Biochemist: The target is a cupin type-2 domain-containing protein from Pseudonocardiaceae: MRTTTPLISRAADGKEAVKPDGTAVRYHLFPEYEIHWNELPDGVTQQWHHHDTIEETVYVVAGRMLLHWREDGQERTEELGAGDVARLGTAPHTWENRSGDPVRFIVFKLVLDGVDKREIFRNDKQLD

The starting nanobody, numbered sequentially, is: EVQLVESGGGLVQAGGSLRLSCVASGIDISNDVLAWYRQPPGNERDWVATILGSSTGYADSVKGRFTVSRDNAKNTLYLQMNSLEPEDTATYYCWDSAGYIWGQGTLVTVSS

In silico complex, binder last:
């Protein structure tokens, strides 16, 4: 449900968790999408998973980590550092941090509707 | 200047206990992710424990023996280490996420 005024979700007020693998998470939950702040310890590999419906996009804020994914029966690996973005799709994947420092990243979670929205992104701004 | 200073390390016999402290200055750690790591002699730094709010997580090797906690009024992170084993011998470091900063470490030696 779209609002007419800003909705502010402060870090101090959000749900927080440390997952069994040591990942620290702060949750910012909205009805249409979610933003999760994450910190993954050095030396930790997360559990492999995939999503059938949710589109996850990861933005690395600080540090480095490895993305592992499977495609056509083969495992692929890429390293991401600060400023890099990965859009995961339906691929089974995991994140591993072997960089020497904790890595900080943001996960954007939304459900795609299959509609190309580039015209809207380019043209919707209205000046006041 | 932002600093984290670990203390409480020392020599202890197997089966013993130690409590480590990490005092922060120049930064308020009340809402931060805080963590303990350890570096055994000649090895890489390993994650030990993390605290965020009231939520905690532990490496499998220390679960049930170590407890992480904090006292926000004292700007201090703690690690209570019980049932110590020779394999726990390491330099222990604290980490603060908001400052993106390590402490200088405190040495723990567990003798058989």
């Amino acid at each position: 449900m779209r609002t007419t005024t800003p909705l502010i979700s402060r870090a101090a007020d959000g749900k927080e968790a440390v997952k069994p693998d040591g990942t620290a998470v702060r949750y910012h939950l909205f009805p249409e999408y979610e933003i999760h702040w994450n910190e993954l310890p050095d030396g930790v590999t997360q559990q492999w998973h995939h999503h059938d419906t949710i589109e996850e996009t990861v933005y690395v804020v600080a540090g480095r980590m490895l993305l592992h994914w499977r495609e056509d029966g083969q495992e692929r690996t890429e390293e991401l550092g600060a400023g890099d973005v990965a859009r995961l799709g339906t691929a089974p994947h995991t994140w591993e941090n072997r960089s020497g420092d904790p890595v900080r990243f943001i996960v954007f979670k939304l459900v795609l509707d299959g509609v190309d929205k580039r015209e809207i992104f380019r043209n919707d701004k209205q000046l006041d | 200047e932002v600093q984290l200073v670990e203390s409480g390390g020392g020599l202890v016999q197997a089966g013993g206990s130690l409590r480590l402290s990490c005092v922060a200055s120049g930064i308020d750690i009340s809402n931060d992710v805080l963590a303990w790591y350890r570096q055994p002699p000649g090895n890489e730094r390993d994650w030990v424990a993390t605290i965020l709010g009231s939520s905690t997580g532990y490496a499998d090797s220390v679960k049930g023996r170590f407890t992480v906690s904090r006292d926000n009024a004292k700007n201090t992170l703690y690690l209570q280490m019980n049932s110590l084993e020779p394999e726990d011998t390491a330099t222990y470091y604290c980490w603060d996420s908001a400052g993106y900063i390590w402490g200088q470490g405190t040495l723990v030696t567990v003798s058989s």

Structural biologist: All structures and effects on binding here are computed from a model's assessment of the interface, not measured.

Biochemist: What happens in the first trial, with p.Asn31Tyr/p.Trp95Tyr in the binder?

Structural biologist: Asn31 hydrogen-bonds through its backbone to target Arg26, while Trp95 bonds to target Glu39 and rests against Pro102. Predicted affinity falls sharply. The variant cannot be placed reliably, so its contacts offer no explanation.

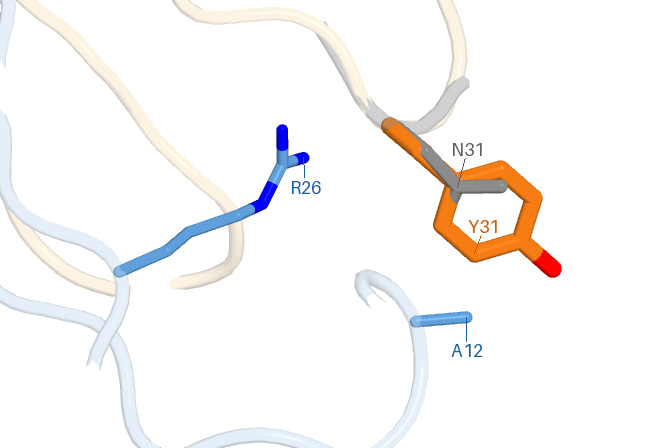
p.Asn31Tyr overlaid on the earlier pose near target Ala12 and Arg26, with the old side chain gray, the new orange and target residues blue. Only one of the repeated predictions is pictured each time, with dashes for its possible hydrogen bonds; the text counts only contacts that most of the models share.

Biochemist: What about p.Asn31Ser/p.Gly53Lys?

Structural biologist: Asn31 has that bond to target Arg26, and Gly53 in CDR2 grazes target Glu16. Predicted affinity holds steady, so the starting design remains the current lead. Lys53 hydrogen-bonds to target Ala12 and Glu16, but Ser31 loses its hold on the target. Gains and losses may cancel.

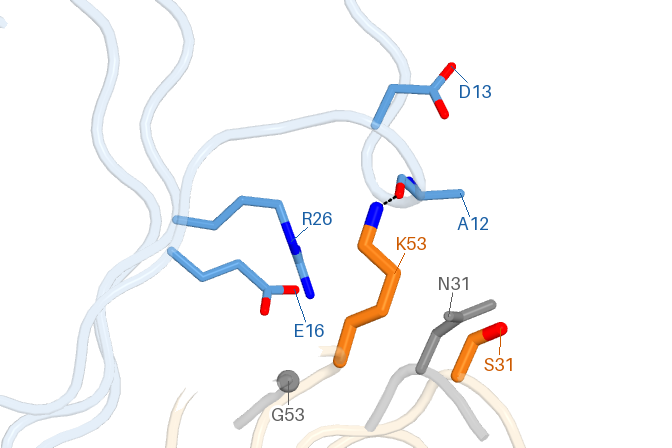
p.Asn31Ser/p.Gly53Lys with target Ala12, Asp13, Glu16 and Arg26.

Biochemist: And p.Leu52Met/p.Gly53Lys?

Structural biologist: Beside Gly53, Leu52 lies against target Glu16, Ala24 and Arg26. Predicted affinity rises, and both replacements are kept. Met52 covers target Glu16, Ala17, Val18 and Ala24. Lys53 bonds to the backbone of target Ala12, and binder residues 53 to 55 gain hydrogen bonds to target Glu16. CDR2 seems to fit this strand better, though neither replacement earns the credit alone.

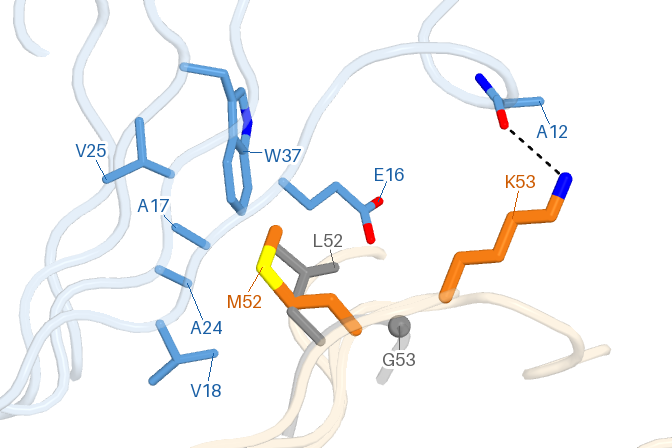
p.Leu52Met/p.Gly53Lys with target Ala12, Glu16, Ala17, Val18 and Ala24.

Biochemist: What does p.Thr56Asn do?

Structural biologist: Thr56 only brushes target Val18. Predicted affinity is essentially unchanged, and threonine stays. Asn56 makes the same glancing contact, which may be why the exchange matters little.

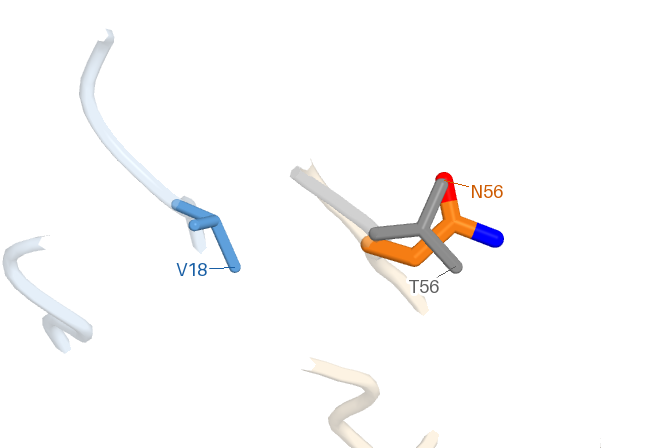
p.Thr56Asn beside target Val18.

Biochemist: And next door, p.Gly57Phe?

Structural biologist: Gly57 also just reaches target Val18. There is a large fall in predicted affinity. No dependable pose emerges; perhaps the ring lacks room, or the binder needs glycine's backbone freedom.

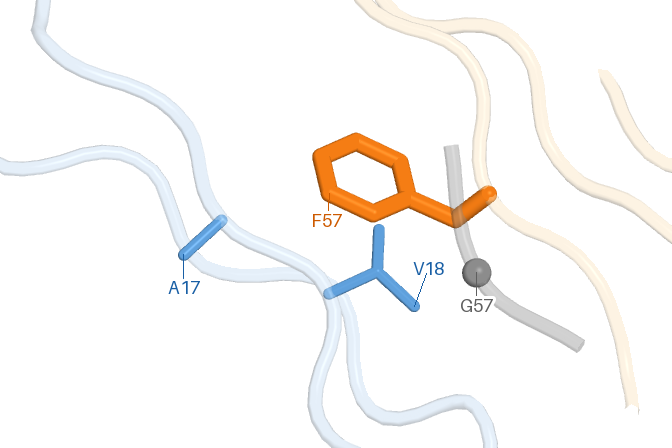
p.Gly57Phe near target Ala17 and Val18.

Biochemist: How does p.Tyr58Lys fare?

Structural biologist: Tyr58 skims target Pro20. Predicted affinity stays level, and the current lead stands. Lys58 has no lasting target contact, suggesting a peripheral position.

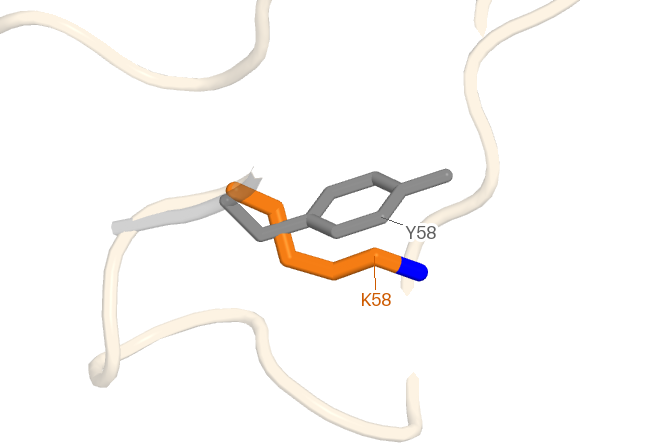
p.Tyr58Lys, with no target residue close enough to draw.

Biochemist: What about p.Val33Tyr/p.Ala98Tyr?

Structural biologist: Val33 in CDR1 sits against target Trp37, and Ala98 in CDR3 grazes target Arg104. Predicted affinity falls steeply. Both tyrosines keep those contacts, and Tyr33 adds a hydrogen bond to target Arg26, so the contacts don't explain the loss. The extra bulk may be hard to accommodate.

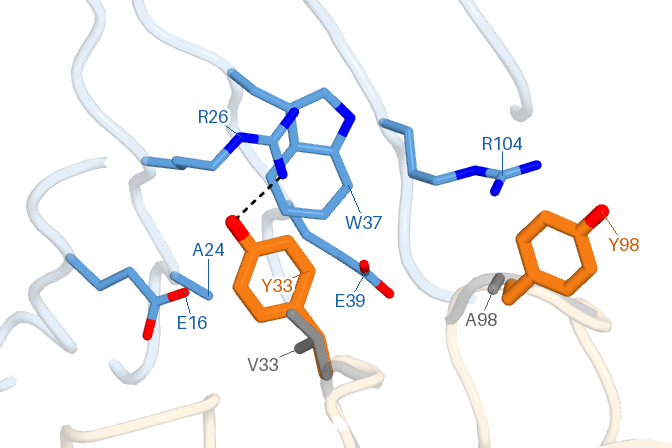
p.Val33Tyr/p.Ala98Tyr with target Arg26, Trp37, Glu39 and Arg104.

Biochemist: And p.Tyr58Trp?

Structural biologist: Tyr58 has only its faint contact with target Pro20. Predicted affinity hardly moves, so tyrosine stays. Trp58 touches that proline just as lightly, again suggesting a position at the margin.

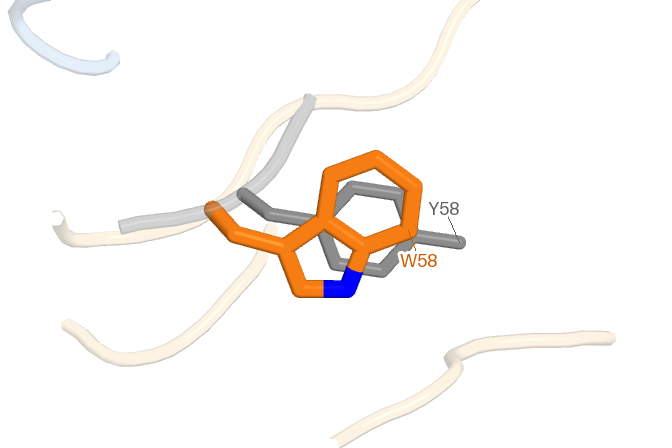
p.Tyr58Trp, with no target residue within drawing distance.

Biochemist: What comes of p.Val33Ser/p.Gly57Arg?

Structural biologist: Val33 meets target Trp37, and Gly57 brushes target Val18. Predicted affinity falls a long way. Arg57 bonds to the backbone of target Val18 and stretches along Lys19 and Pro20, but Ser33 gives up the tryptophan contact, and CDR2 loses bonds to target Glu16. Either lost hydrophobic packing or a disturbed loop could be responsible.

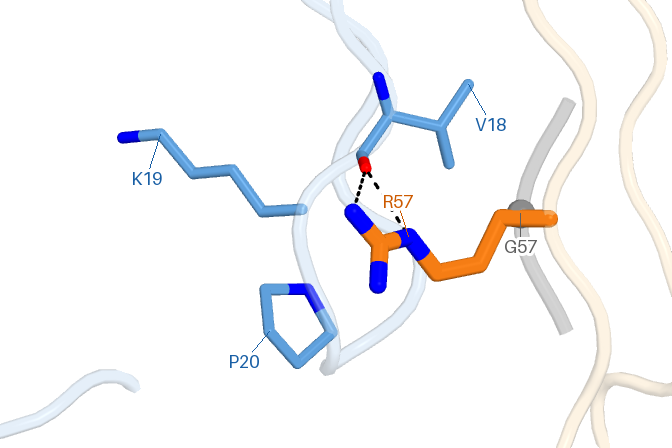
p.Gly57Arg beside target Val18, Lys19 and Pro20.

Biochemist: How about p.Asp32Asn?

Structural biologist: Asp32 in CDR1 has no stable contact with the target. Predicted affinity rises, making this the current lead. Asn32 only grazes target Arg26, but binder Asn31 regains its backbone bond to that arginine. Removing the charge may let the loop settle more favorably.

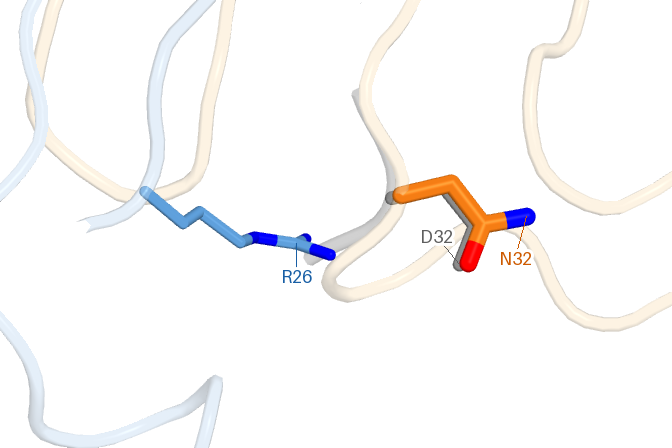
p.Asp32Asn near target Arg26.

Biochemist: And p.Ser54Asp/p.Ser55Pro?

Structural biologist: Both serines hydrogen-bond to target Glu16. The pair brings a steep fall in predicted affinity. Asp54 loses steady contact, while Pro55 leans on target Glu16 and Ala17 without bonding. Aspartate may be repelled by the glutamate, and proline has no backbone NH to donate, so either could disrupt the pairing.

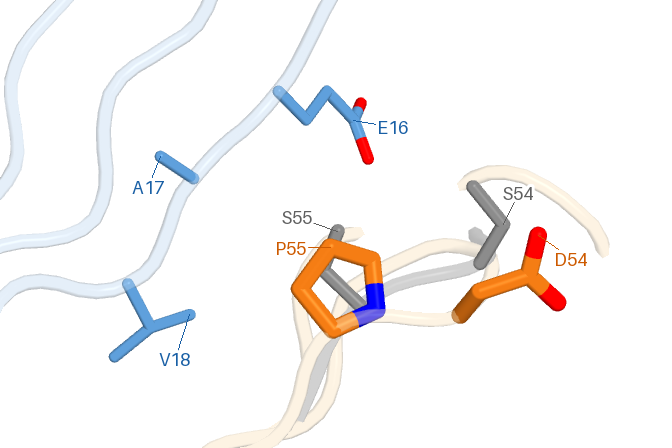
p.Ser54Asp/p.Ser55Pro with target Glu16, Ala17 and Val18.

Biochemist: What happens with p.Lys53Asn/p.Gly57Thr?

Structural biologist: Lys53 bonds to target Ala12 and Glu16, and Gly57 skims target Val18. Predicted affinity falls sharply, with no trustworthy pose to inspect. Every replacement of Gly57 so far accompanies a large loss, although removing the lysine could contribute here.

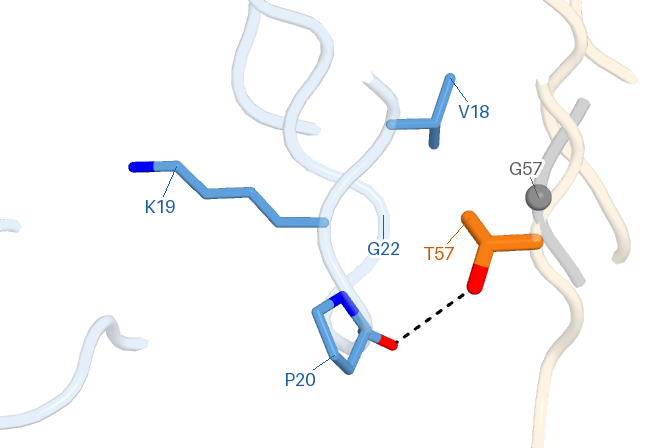
p.Gly57Thr near target Val18, Lys19, Pro20 and Gly22.

Biochemist: In CDR3, what does p.Ser97Asp do?

Structural biologist: Ser97 hydrogen-bonds to target Glu39 and, through its backbone, to target Arg104. Predicted affinity falls heavily. The pose is uncertain, but swapping a hydroxyl donor for a negative charge beside a glutamate plausibly causes repulsion.

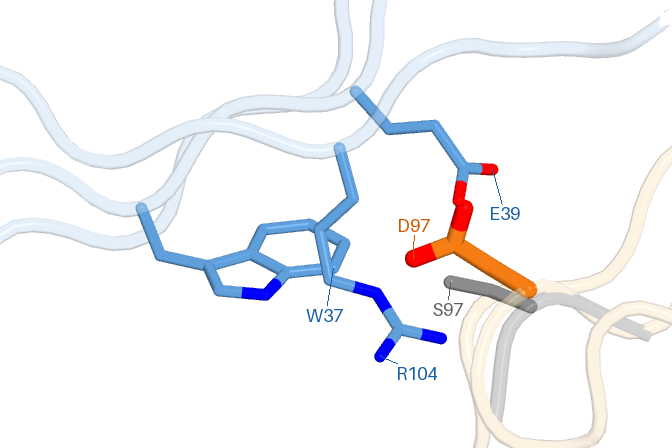
p.Ser97Asp overlaid on the earlier pose near target Trp37, Glu39 and Arg104.

Biochemist: And p.Met52Leu/p.Tyr100Arg?

Structural biologist: Met52 contacts target Glu16, Val18 and Ala24. Tyr100 rests on target Ala62 and bonds to the backbones of Gly63 and Pro102. Predicted affinity is about the same, and neither replacement is kept. Of those target partners, Leu52 retains Glu16, and Arg100 retains Ala62 and Pro102. A new salt bridge from binder Lys53 to target Asp13 may offset the losses.

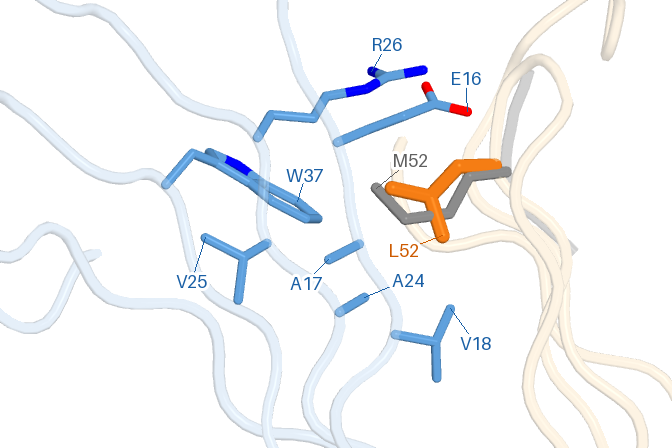
p.Met52Leu with target Glu16, Val18, Ala24 and Arg26.

Biochemist: What about p.Thr56Leu/p.Tyr100Ser?

Structural biologist: Thr56 brushes target Val18, while Tyr100 reaches target Ala62, Gly63 and Pro102. Predicted affinity rises, and both replacements join the current lead. Leu56 still only grazes the valine. Ser100 hydrogen-bonds to target Arg104, which now also lies against binder Trp95. The smaller residue may make room for that arginine, but a contribution from Leu56 cannot be excluded.

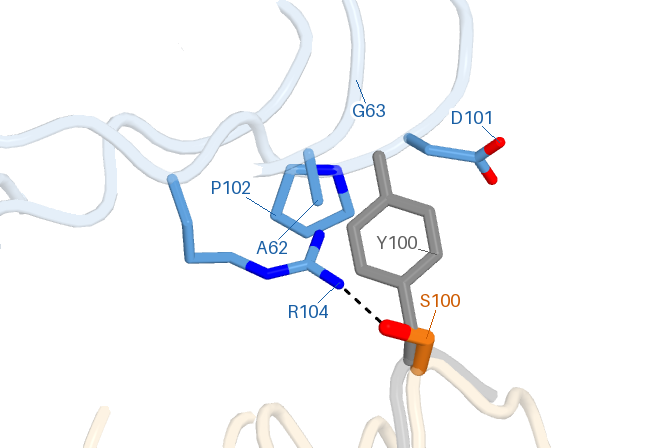
p.Tyr100Ser with target Ala62, Gly63, Asp101, Pro102 and Arg104.

Biochemist: How does p.Ser55Arg/p.Ser100Tyr compare?

Structural biologist: Ser55 lies along target Glu16 and Ala17 and bonds to the Val18 backbone; Ser100 bonds to target Arg104. Predicted affinity falls. Arg55 bonds to the backbone of target Glu16 instead, Tyr100 returns to target Ala62 and Pro102, and binder Trp95 loses its packing with target Arg104. Either rearrangement might carry the cost.

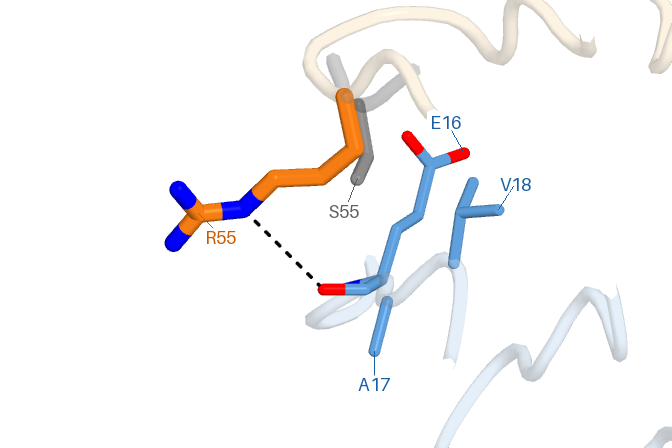
p.Ser55Arg beside target Glu16, Ala17 and Val18.

Biochemist: And p.Ser100Asp?

Structural biologist: Ser100 has its hydrogen bond to target Arg104. Predicted affinity falls sharply. Asp100 forms a salt bridge with that arginine, so the contacts don't account for the result. Perhaps stripping water from a carboxylate costs too much, particularly with target Glu39 and Asp101 in the same patch.

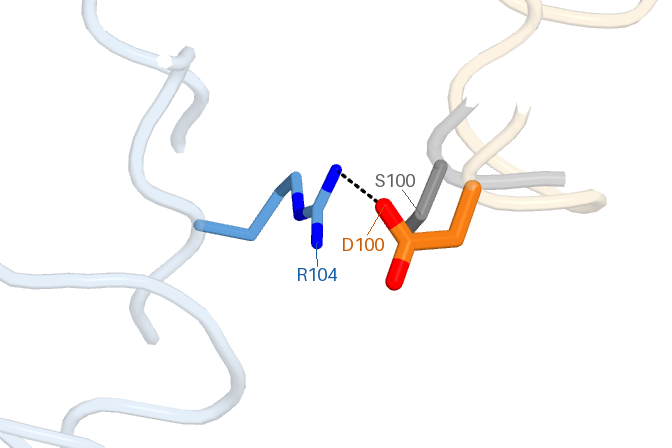
p.Ser100Asp beside target Arg104.

Biochemist: What about p.Leu56Val/p.Ser100Glu?

Structural biologist: Leu56 skims target Val18, and Ser100 bonds to target Arg104. The fall in predicted affinity is large. Val56 keeps the light contact, and Glu100 lies against the arginine in a salt bridge. However, binder Trp95 loses target Arg104, and binder Ser55 shifts its bond from target Val18 to Glu16. This fits a penalty for acids at position 100, without isolating it.

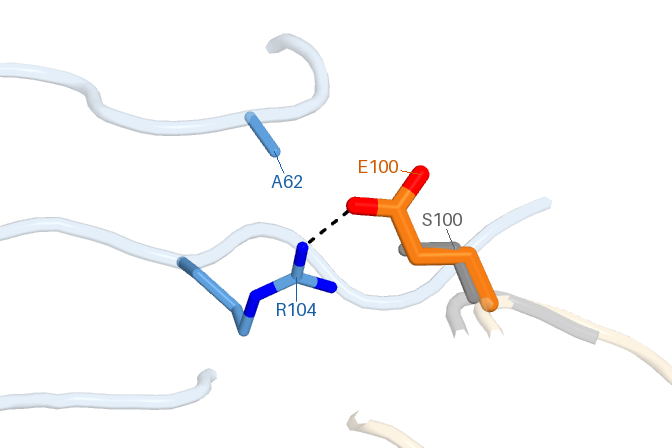
p.Ser100Glu with target Ala62 and Arg104.

Biochemist: And p.Val33Met/p.Ser55Ile?

Structural biologist: Val33 touches target Trp37, while Ser55 contacts target Glu16 and Ala17 and bonds to Val18. Predicted affinity falls steeply. Met33 spreads over target Ala24, Trp37 and Glu39, and Ile55 covers the serine's partners without the hydrogen bond. Binder Glu44 also comes close to target Asp42. Crowding, the lost bond or charge repulsion could outweigh the added packing.

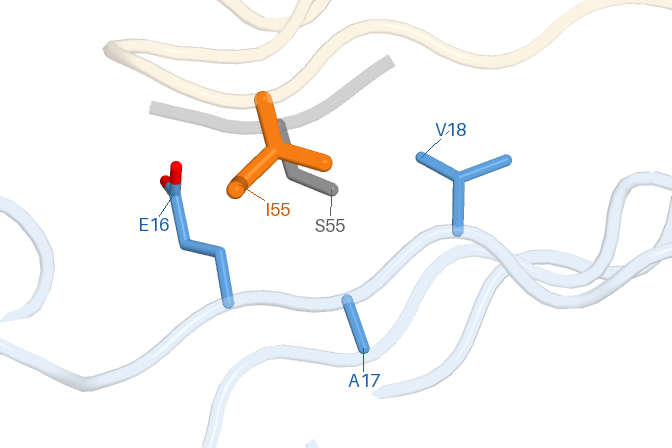
p.Ser55Ile beside target Glu16, Ala17 and Val18.

Biochemist: Which design comes out best overall?

Structural biologist: The one carrying p.Asp32Asn/p.Leu52Met/p.Gly53Lys/p.Thr56Leu/p.Tyr100Ser. Its predicted affinity is far above that of the start, and its interface is modelled with confidence. Its sequence is: EVQLVESGGGLVQAGGSLRLSCVASGIDISNNVLAWYRQPPGNERDWVATIMKSSLGYADSVKGRFTVSRDNAKNTLYLQMNSLEPEDTATYYCWDSAGSIWGQGTLVTVSS

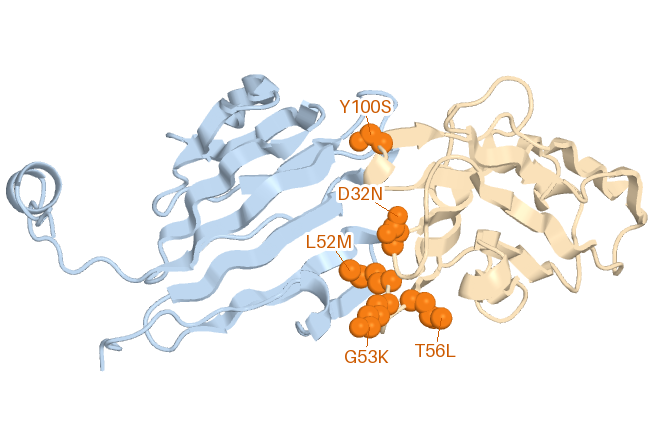
The final complex, with the target pale blue, the binder pale orange and side chains that differ from the start as orange spheres.

Biochemist: So what does this target want from a binder?

Structural biologist: The predictions favor a CDR2 that follows the target strand from Glu16 to Val18. Binder Thr50 and Met52 supply packing, the small Ser54 and Ser55 supply hydrogen bonds, and Lys53 reaches target Ala12. Leucine also appears workable at binder position 52, positions 56 and 58 tolerate some variety, and neutral asparagine is preferred to aspartate at 32.

In CDR3, they favor uncharged hydrogen-bonding side chains: Trp95 and Ser97 for target Glu39, and Ser100 for target Arg104. The framework aromatics Tyr37, Trp47 and Trp102 together cover target Pro41 and Pro102, though no trial tests them.

The predictions argue against replacing binder Gly57 or putting acids at 97 or 100, even where a salt bridge forms. They also favor keeping the compact Val33 against target Trp37, along with binder Ser54, Ser55 and Trp95, although that evidence comes only from paired replacements.